# Minibinder variants against ribosomal protein bL21

The target is large ribosomal subunit protein bL21 from Ehrlichia canis.

Target sequence: MFAVVETGGKQYKVKEQDVIRIEKLNASVGEEVTLSNVIALTDVNNNIVFTQSATVTASVLEQCRNDKIIIFKKKRRKNYRRKNGHRQYMTVLRVIKINNME

Starting binder: SAAEAAEEEALRRWNVVFQEMIQNDDLLDHLFEFVDFMREYHRRVQRMKREGASDEEIVEFTRRMMRRIDRMAREFYRARRELEAAEQ

A model of the two together, with the target as the first chain:
Amino acid sequence: MFAVVETGGKQYKVKEQDVIRIEKLNASVGEEVTLSNVIALTDVNNNIVFTQSATVTASVLEQCRNDKIIIFKKKRRKNYRRKNGHRQYMTVLRVIKINNME
Amino acid sequence: SAAEAAEEEALRRWNVVFQEMIQNDDLLDHLFEFVDFMREYHRRVQRMKREGASDEEIVEFTRRMMRRIDRMAREFYRARRELEAAEQ
Repeated sequence: MFAVVETGGKQYKVKEQDVIRIEKLNASVGEEVTLSNVIALTDVNNNIVFTQSATVTASVLEQCRNDKIIIFKKKRRKNYRRKNGHRQYMTVLRVIKINNME
Repeated sequence: SAAEAAEEEALRRWNVVFQEMIQNDDLLDHLFEFVDFMREYHRRVQRMKREGASDEEIVEFTRRMMRRIDRMAREFYRARRELEAAEQ
């Protein structure tokens, strides 16, 4: 069974036991979280199902940061400006189950 | 009814493509766009039925969405062929 969920403005294809990296959630490592914006899921025959009551239960494996390098187009002139490294906070989840509550 | 037949045929056809997309991990943007359009179709048909739309209105909307979604299917199949060719 797959679900397509939306969180942090991004979509993810998930199934049970998947590990995904999503936009930060405020939760502790080991905490269970519920993703409530399920766009679609599959039934037992892999047909698409649309519902407003589905959720995904996941556990938090890690809270981490990723560094992102931004290339300045003005670097050709060696005109250095102070820049901050762009760090995006991510939450690593393990999908526990996909719930379809009608 | 004519509306029910059109809806069933559209969903059957789209589910075939959806099943191929959901199994593919390399073209997820195609999957997400396809799912968004199927969801919009579903939501709008349900609204049309609640508001008393005729069978003819639902058939026409279904036909329009089939043309758009079939284009998305072709784009997915093309992209998949290109990735497969590049893996030689």

Every structure and outcome here comes from prediction, and none has been measured.

## Round 1

How does the starting binder fare with R39→K in helix 2?

It ranks lower, so the start remains the working design. Arginine lies against the target's I39 and F50, while lysine keeps only F50. Both are positively charged, which points to lost nonpolar contact as the cost.

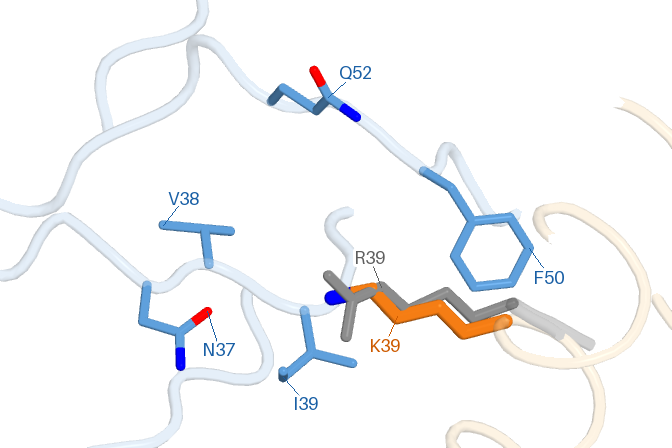
R39→K, with the old side chain gray, the new one orange, and target N37, V38, I39, F50 and Q52 blue. The close-ups each come from a single predicted structure, whose polar contacts are dashed; the description keeps to bonds found in a majority of the models.

## Round 2

What about R39→N at the same position?

The design ranks far lower. Asparagine touches target F50 and hydrogen-bonds to the backbone of target I39, but seems too short to pack against that residue. The binder's V35 and M38 also leave target I48, and its D36 loses a hydrogen bond to target Q11. New contacts from helix 1 apparently cannot compensate.

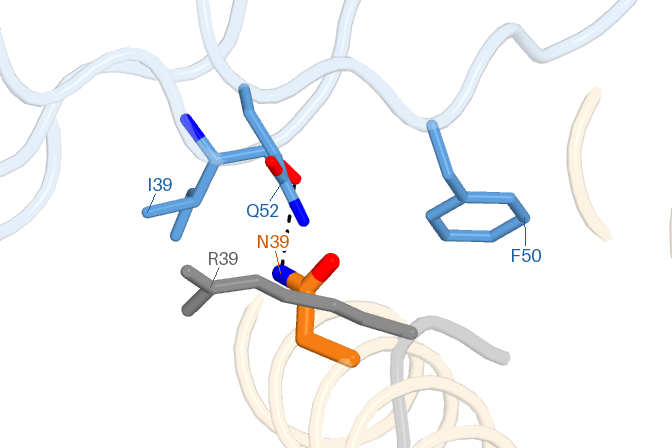
R39→N beside target I39, F50 and Q52.

## Round 3

What follows from N24→D in the loop, R39→K in helix 2 and E87→R in helix 3?

Together they rank far lower. Lysine abandons the target's I39 and F50 for a salt bridge with its E6. Binder D24 makes a backbone hydrogen bond to target K13, and position 87 stays off the interface. The binder's F18, F32 and V35 lose target T42, V4 and I48, respectively, suggesting a shifted, poorer fit.

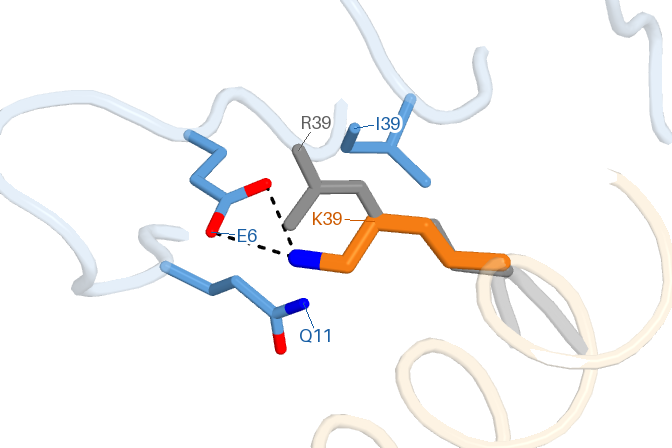
R39→K near target E6, Q11 and I39, with the old binder laid onto the new pose.

## Round 4

Does L28→E in helix 2 move the ranking?

It stays about level, and leucine is retained. Leucine rests against target K13, whereas glutamate forms a salt bridge with it, and the backbone of binder N24 adds a hydrogen bond there. Lysine offers both a hydrocarbon stem and a charged tip, so either partner may serve.

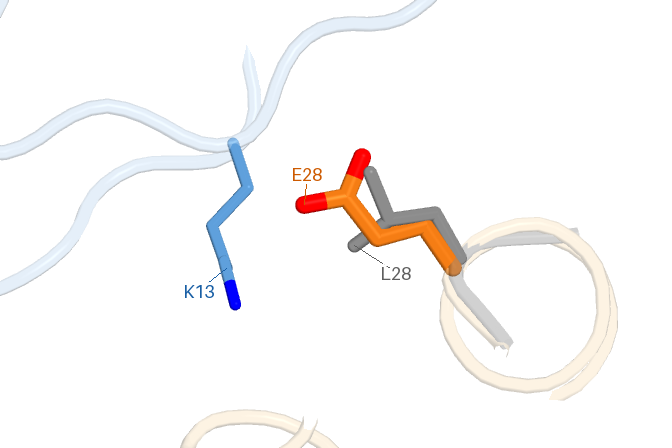
L28→E beside target K13.

## Round 5

Where does Q19→R in helix 1 place the design?

It ranks higher and becomes the working design. Arginine gives up glutamine's hydrogen bonds to the backbone of target N45 and N46, but still lies against N46 and bonds to N47. Binder F18 now also reaches target N46 and N47, and the backbone of binder N24 bonds to target K13. The benefit may come from better seating of these neighbours.

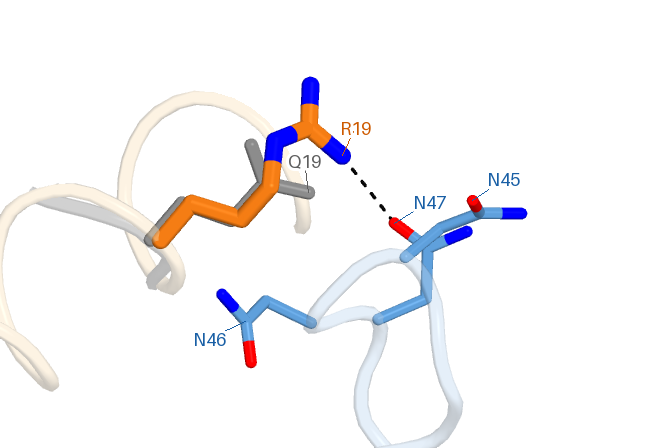
Q19→R with target N45, N46 and N47.

## Round 6

How do N15→I and F18→V in helix 1 fare alongside N24→E in the loop?

The variant ranks far lower and cannot be placed reliably on the target. Previously, binder N15 hydrogen-bonds to the backbone of target I48, and binder F18 covers target T42, N46, N47 and I48. Isoleucine's side chain cannot make that bond, and valine is much smaller than phenylalanine. Either could matter, as could the new charge at 24.

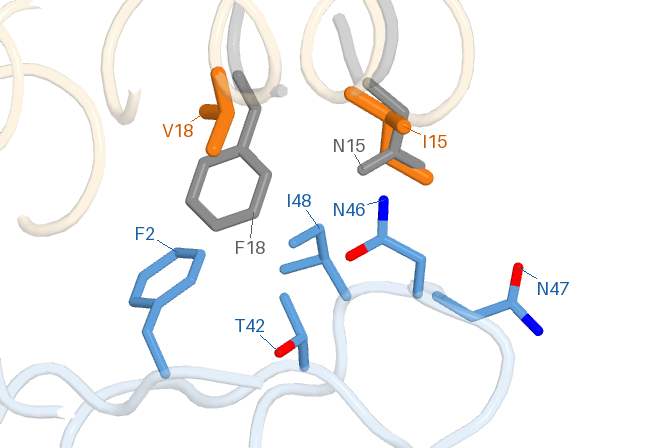
F18→V and N15→I with target F2, T42, N46, N47 and I48.

## Round 7

What happens with I22→L in helix 1 plus D36→N and R39→K in helix 2?

The rank hardly changes, and the set is not kept. Leucine preserves isoleucine's contacts with target F2 and K13 and adds N46, while position 36 loses its hydrogen bond to target Q11. This time lysine reaches both I39 and F50 of the target and bonds to its backbone at V38 and I39. Gains and losses may cancel.

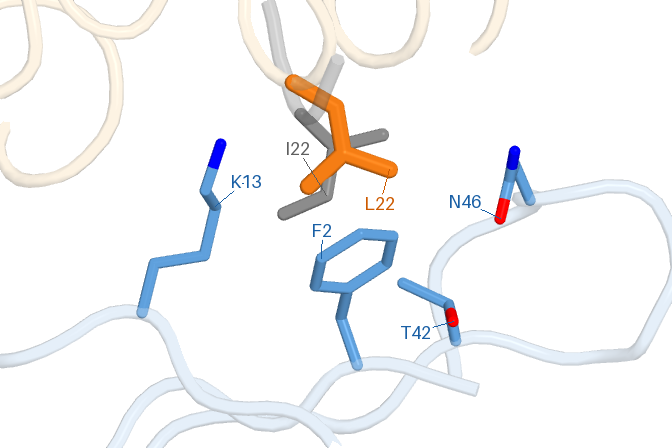
I22→L among target F2, K13, T42 and N46.

## Round 8

What does I22→L do alone?

It ranks about the same, leaving the working design unchanged. Leucine keeps target F2 and the backbone hydrogen bond to target K13, but its side chain trades K13 for T42 and N46. This site appears to accept either nonpolar isomer.

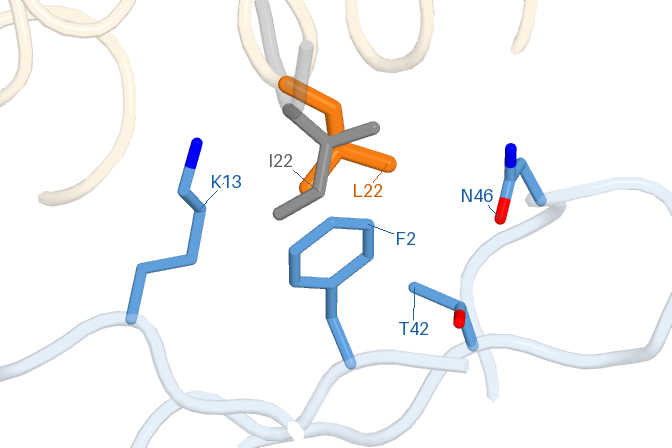
The single replacement I22→L with target F2, K13, T42 and N46.

## Round 9

Suppose L11→M in helix 1 and R63→E in helix 3 accompany I22→L and R39→K. What results?

The design ranks slightly higher, and all four replacements carry forward. Binder L22 now touches target F2, K13, T42 and N46 together. Binder K39 holds target I39 and F50 and bonds to the I39 backbone. Methionine grazes target I48 and F50, where leucine had no lasting contact, and position 63 remains off the interface. No single replacement can take the credit.

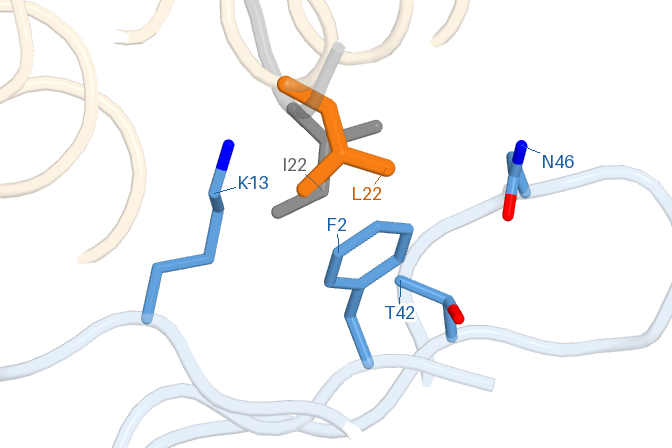
I22→L in this combination, with target F2, K13, T42 and N46.

## Round 10

What is the effect of F18→T in helix 1 with L31→Q, D36→T and K39→S in helix 2?

This set ranks far lower. T18 bonds to the target's N46 backbone and keeps its I48, but loses its T42 and N47. Q31 trades packing for a hydrogen bond at target K13, T36 moves from target Q11 to I39, and S39 misses target F50. Binder L22 also sheds much of its packing. The new hydrogen bonds seem a poor exchange for nonpolar coverage.

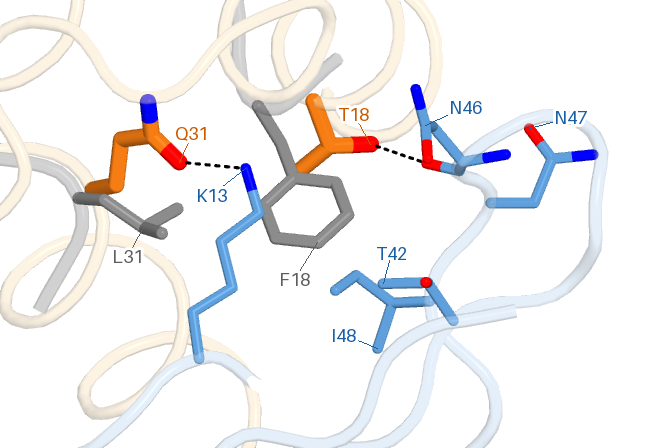
F18→T and L31→Q with target K13, T42, N46, N47 and I48.

## Round 11

How does V16→A in helix 1 fare with the reversions K39→R and E63→R?

It is roughly a tie, so the working design stands. Positions 16 and 63 have no lasting target contact before or after. Arginine lacks lysine's hydrogen bond to the target backbone but still spans target I39 and F50, suggesting that the bond is dispensable.

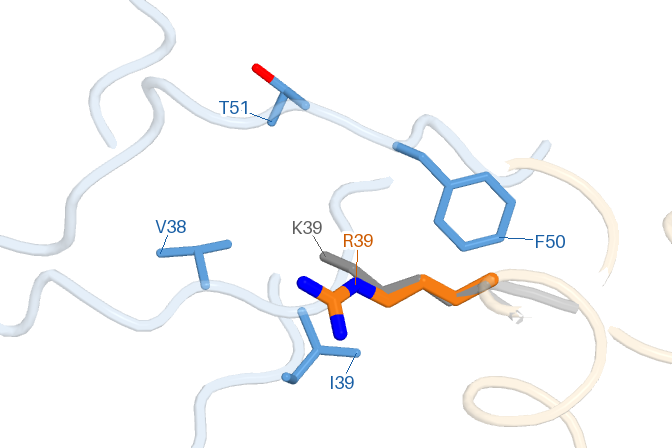
K39→R beside target V38, I39, F50 and T51.

## Round 12

What comes of D25→W in the loop with M38→W and H42→Y in helix 2?

The result ranks far lower, with no trustworthy binding arrangement. In the working design, D25 forms a salt bridge with target K13, M38 meets target I48 and F50, and H42 also touches F50. Losing the charge or crowding that patch with larger rings could be responsible, but the effects cannot be separated.

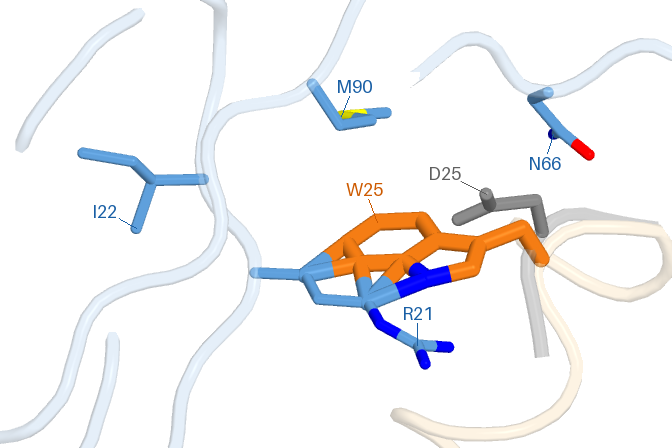
D25→W near target R21, I22, N66 and M90, with the old binder laid onto the new pose.

## Round 13

Where does D36→N in helix 2 lead when joined by I69→G and E87→R in helix 3?

The trio ranks slightly higher and enters the working design. Asparagine keeps aspartate's hydrogen bond to target Q11, and positions 69 and 87 make no sustained contact in either form. Binder F18 loses its touch on target N47. These contacts do not explain the gain.

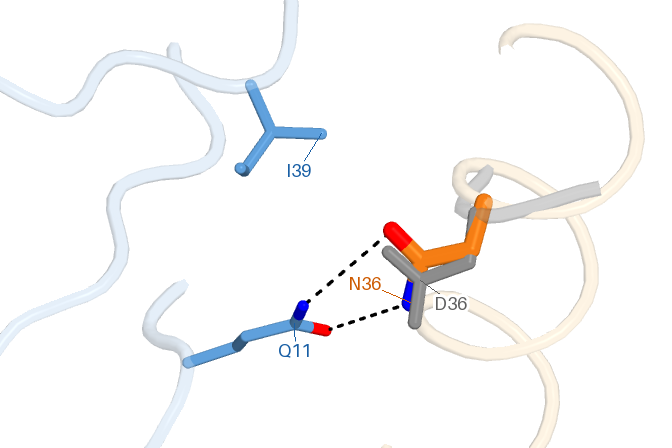
D36→N with target Q11 and I39.

## Round 14

How does the design respond to M11→L and F18→M in helix 1 plus K39→F in helix 2?

It ranks far lower. L11 reaches target F50, and M18 keeps target T42 and I48 while adding N47. F39 lies against target A40, I48 and F50, giving up both packing and the hydrogen bond at target I39. Binder V35 loses target I48, and binder M38 loses target F50. The ring may displace its neighbours, although it is not tested alone.

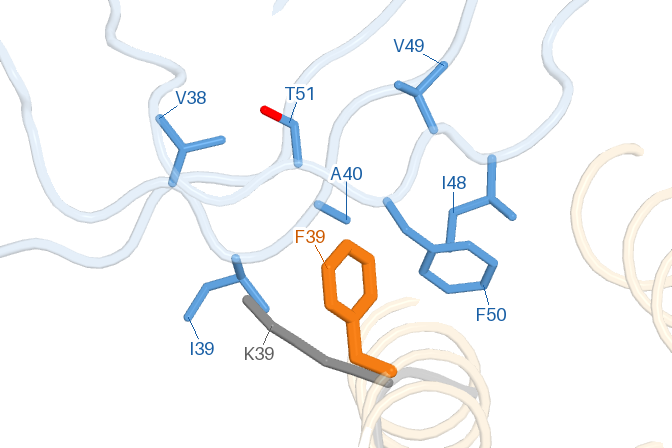
K39→F among target V38, I39, A40, I48, V49, F50 and T51.

## Round 15

What does K39→R do by itself?

The two designs rank about equally, and lysine stays. Arginine again covers target I39 and F50 without the backbone bond. In round 1 lysine misses I39, whereas here it reaches both residues, so this shared coverage probably matters more than which side chain supplies it.

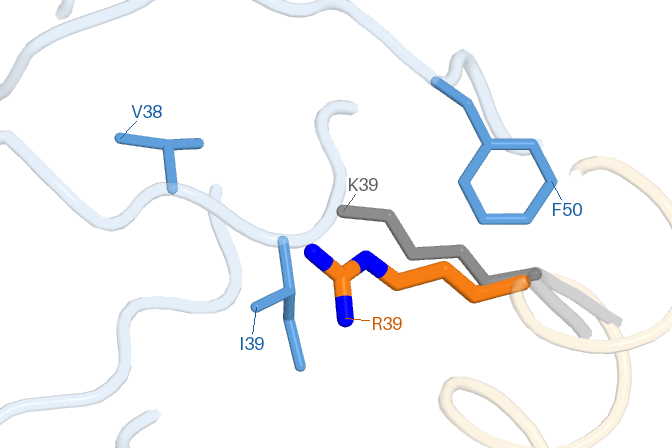
K39→R with target V38, I39 and F50.

## Round 16

How does N15→M in helix 1 compare with the working design?

Methionine ranks lower and is not kept. It touches target N47 and I48 but loses asparagine's hydrogen bond to the I48 backbone. Binder R19 also stops packing against target N46, and binder L22 against target F2 and K13. The exposed backbone of this strand likely needs a polar partner, which may help position helix 1.

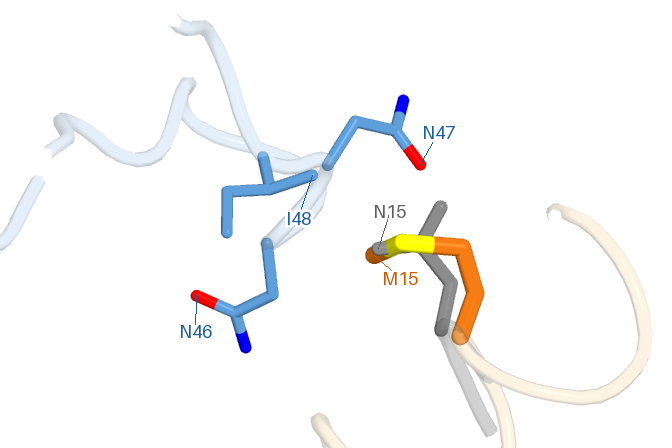
N15→M beside target N46, N47 and I48.

## Round 17

What happens when R19→L in helix 1 joins F32→M, M38→V and K39→F in helix 2?

The combination ranks far lower, and its position on the target is too uncertain to read contacts. Leucine cannot supply arginine's hydrogen bond to target N47, and methionine removes the ring lying across target V4, Q11, Y12 and K13. The other replacements alter the binder's surface facing target I39, I48 and F50. Any of these may contribute.

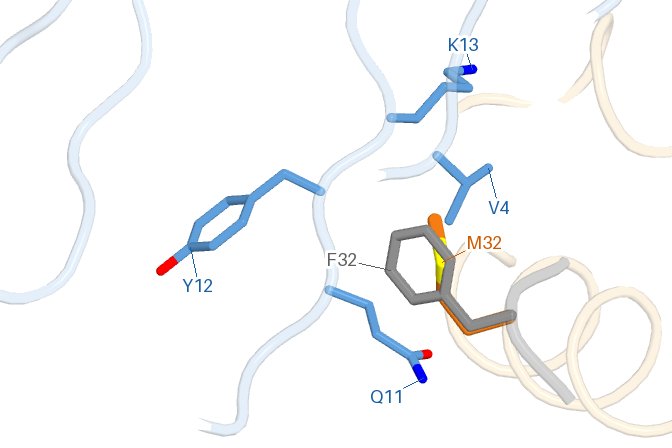
F32→M with target V4, Q11, Y12 and K13.

## The resulting design

The best design overall comes from round 13. It carries L11→M, Q19→R, I22→L, D36→N, R39→K, R63→E, I69→G and E87→R, ranks far higher than the start, and has a confidently predicted interface.

Final binder: SAAEAAEEEAMRRWNVVFREMLQNDDLLDHLFEFVNFMKEYHRRVQRMKREGASDEEIVEFTERMMRRGDRMAREFYRARRELEAARQ

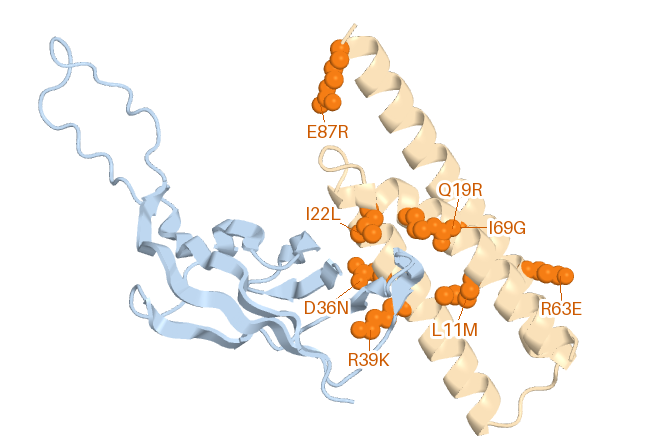
The final complex, with the target pale blue, the binder pale orange and side chains that differ from the start as orange spheres.

## What this target wants

On binder helix 1, the predictions favor asparagine at 15 to bond with the target's I48 backbone, and arginine at 19 beside target N46 and N47. Q19→R is the only replacement that raises the rank alone. The leading designs also keep phenylalanine at 18 over target T42 and I48, and leucine or isoleucine at 22 against target F2.

Around target K13, the favored binder places an acid at 25, leucine at 31 and phenylalanine at 32, while 28 tolerates leucine or glutamate. Aspartate or asparagine at 36 can bond to target Q11. The binder's V35, M38 and H42 cover the nonpolar patch at target I48 and F50, and position 39 does best with a long, flexible lysine or arginine that reaches both target I39 and F50.

The predictions disfavor asparagine at binder position 39 and methionine at 15. They also disfavor combinations that shrink 18, remove the ring at 32, or put bulky aromatics at 25, 38, 39 and 42, though those replacements are only tested in groups. Added hydrogen bonds or salt bridges are not expected to make up for a broad loss of packing.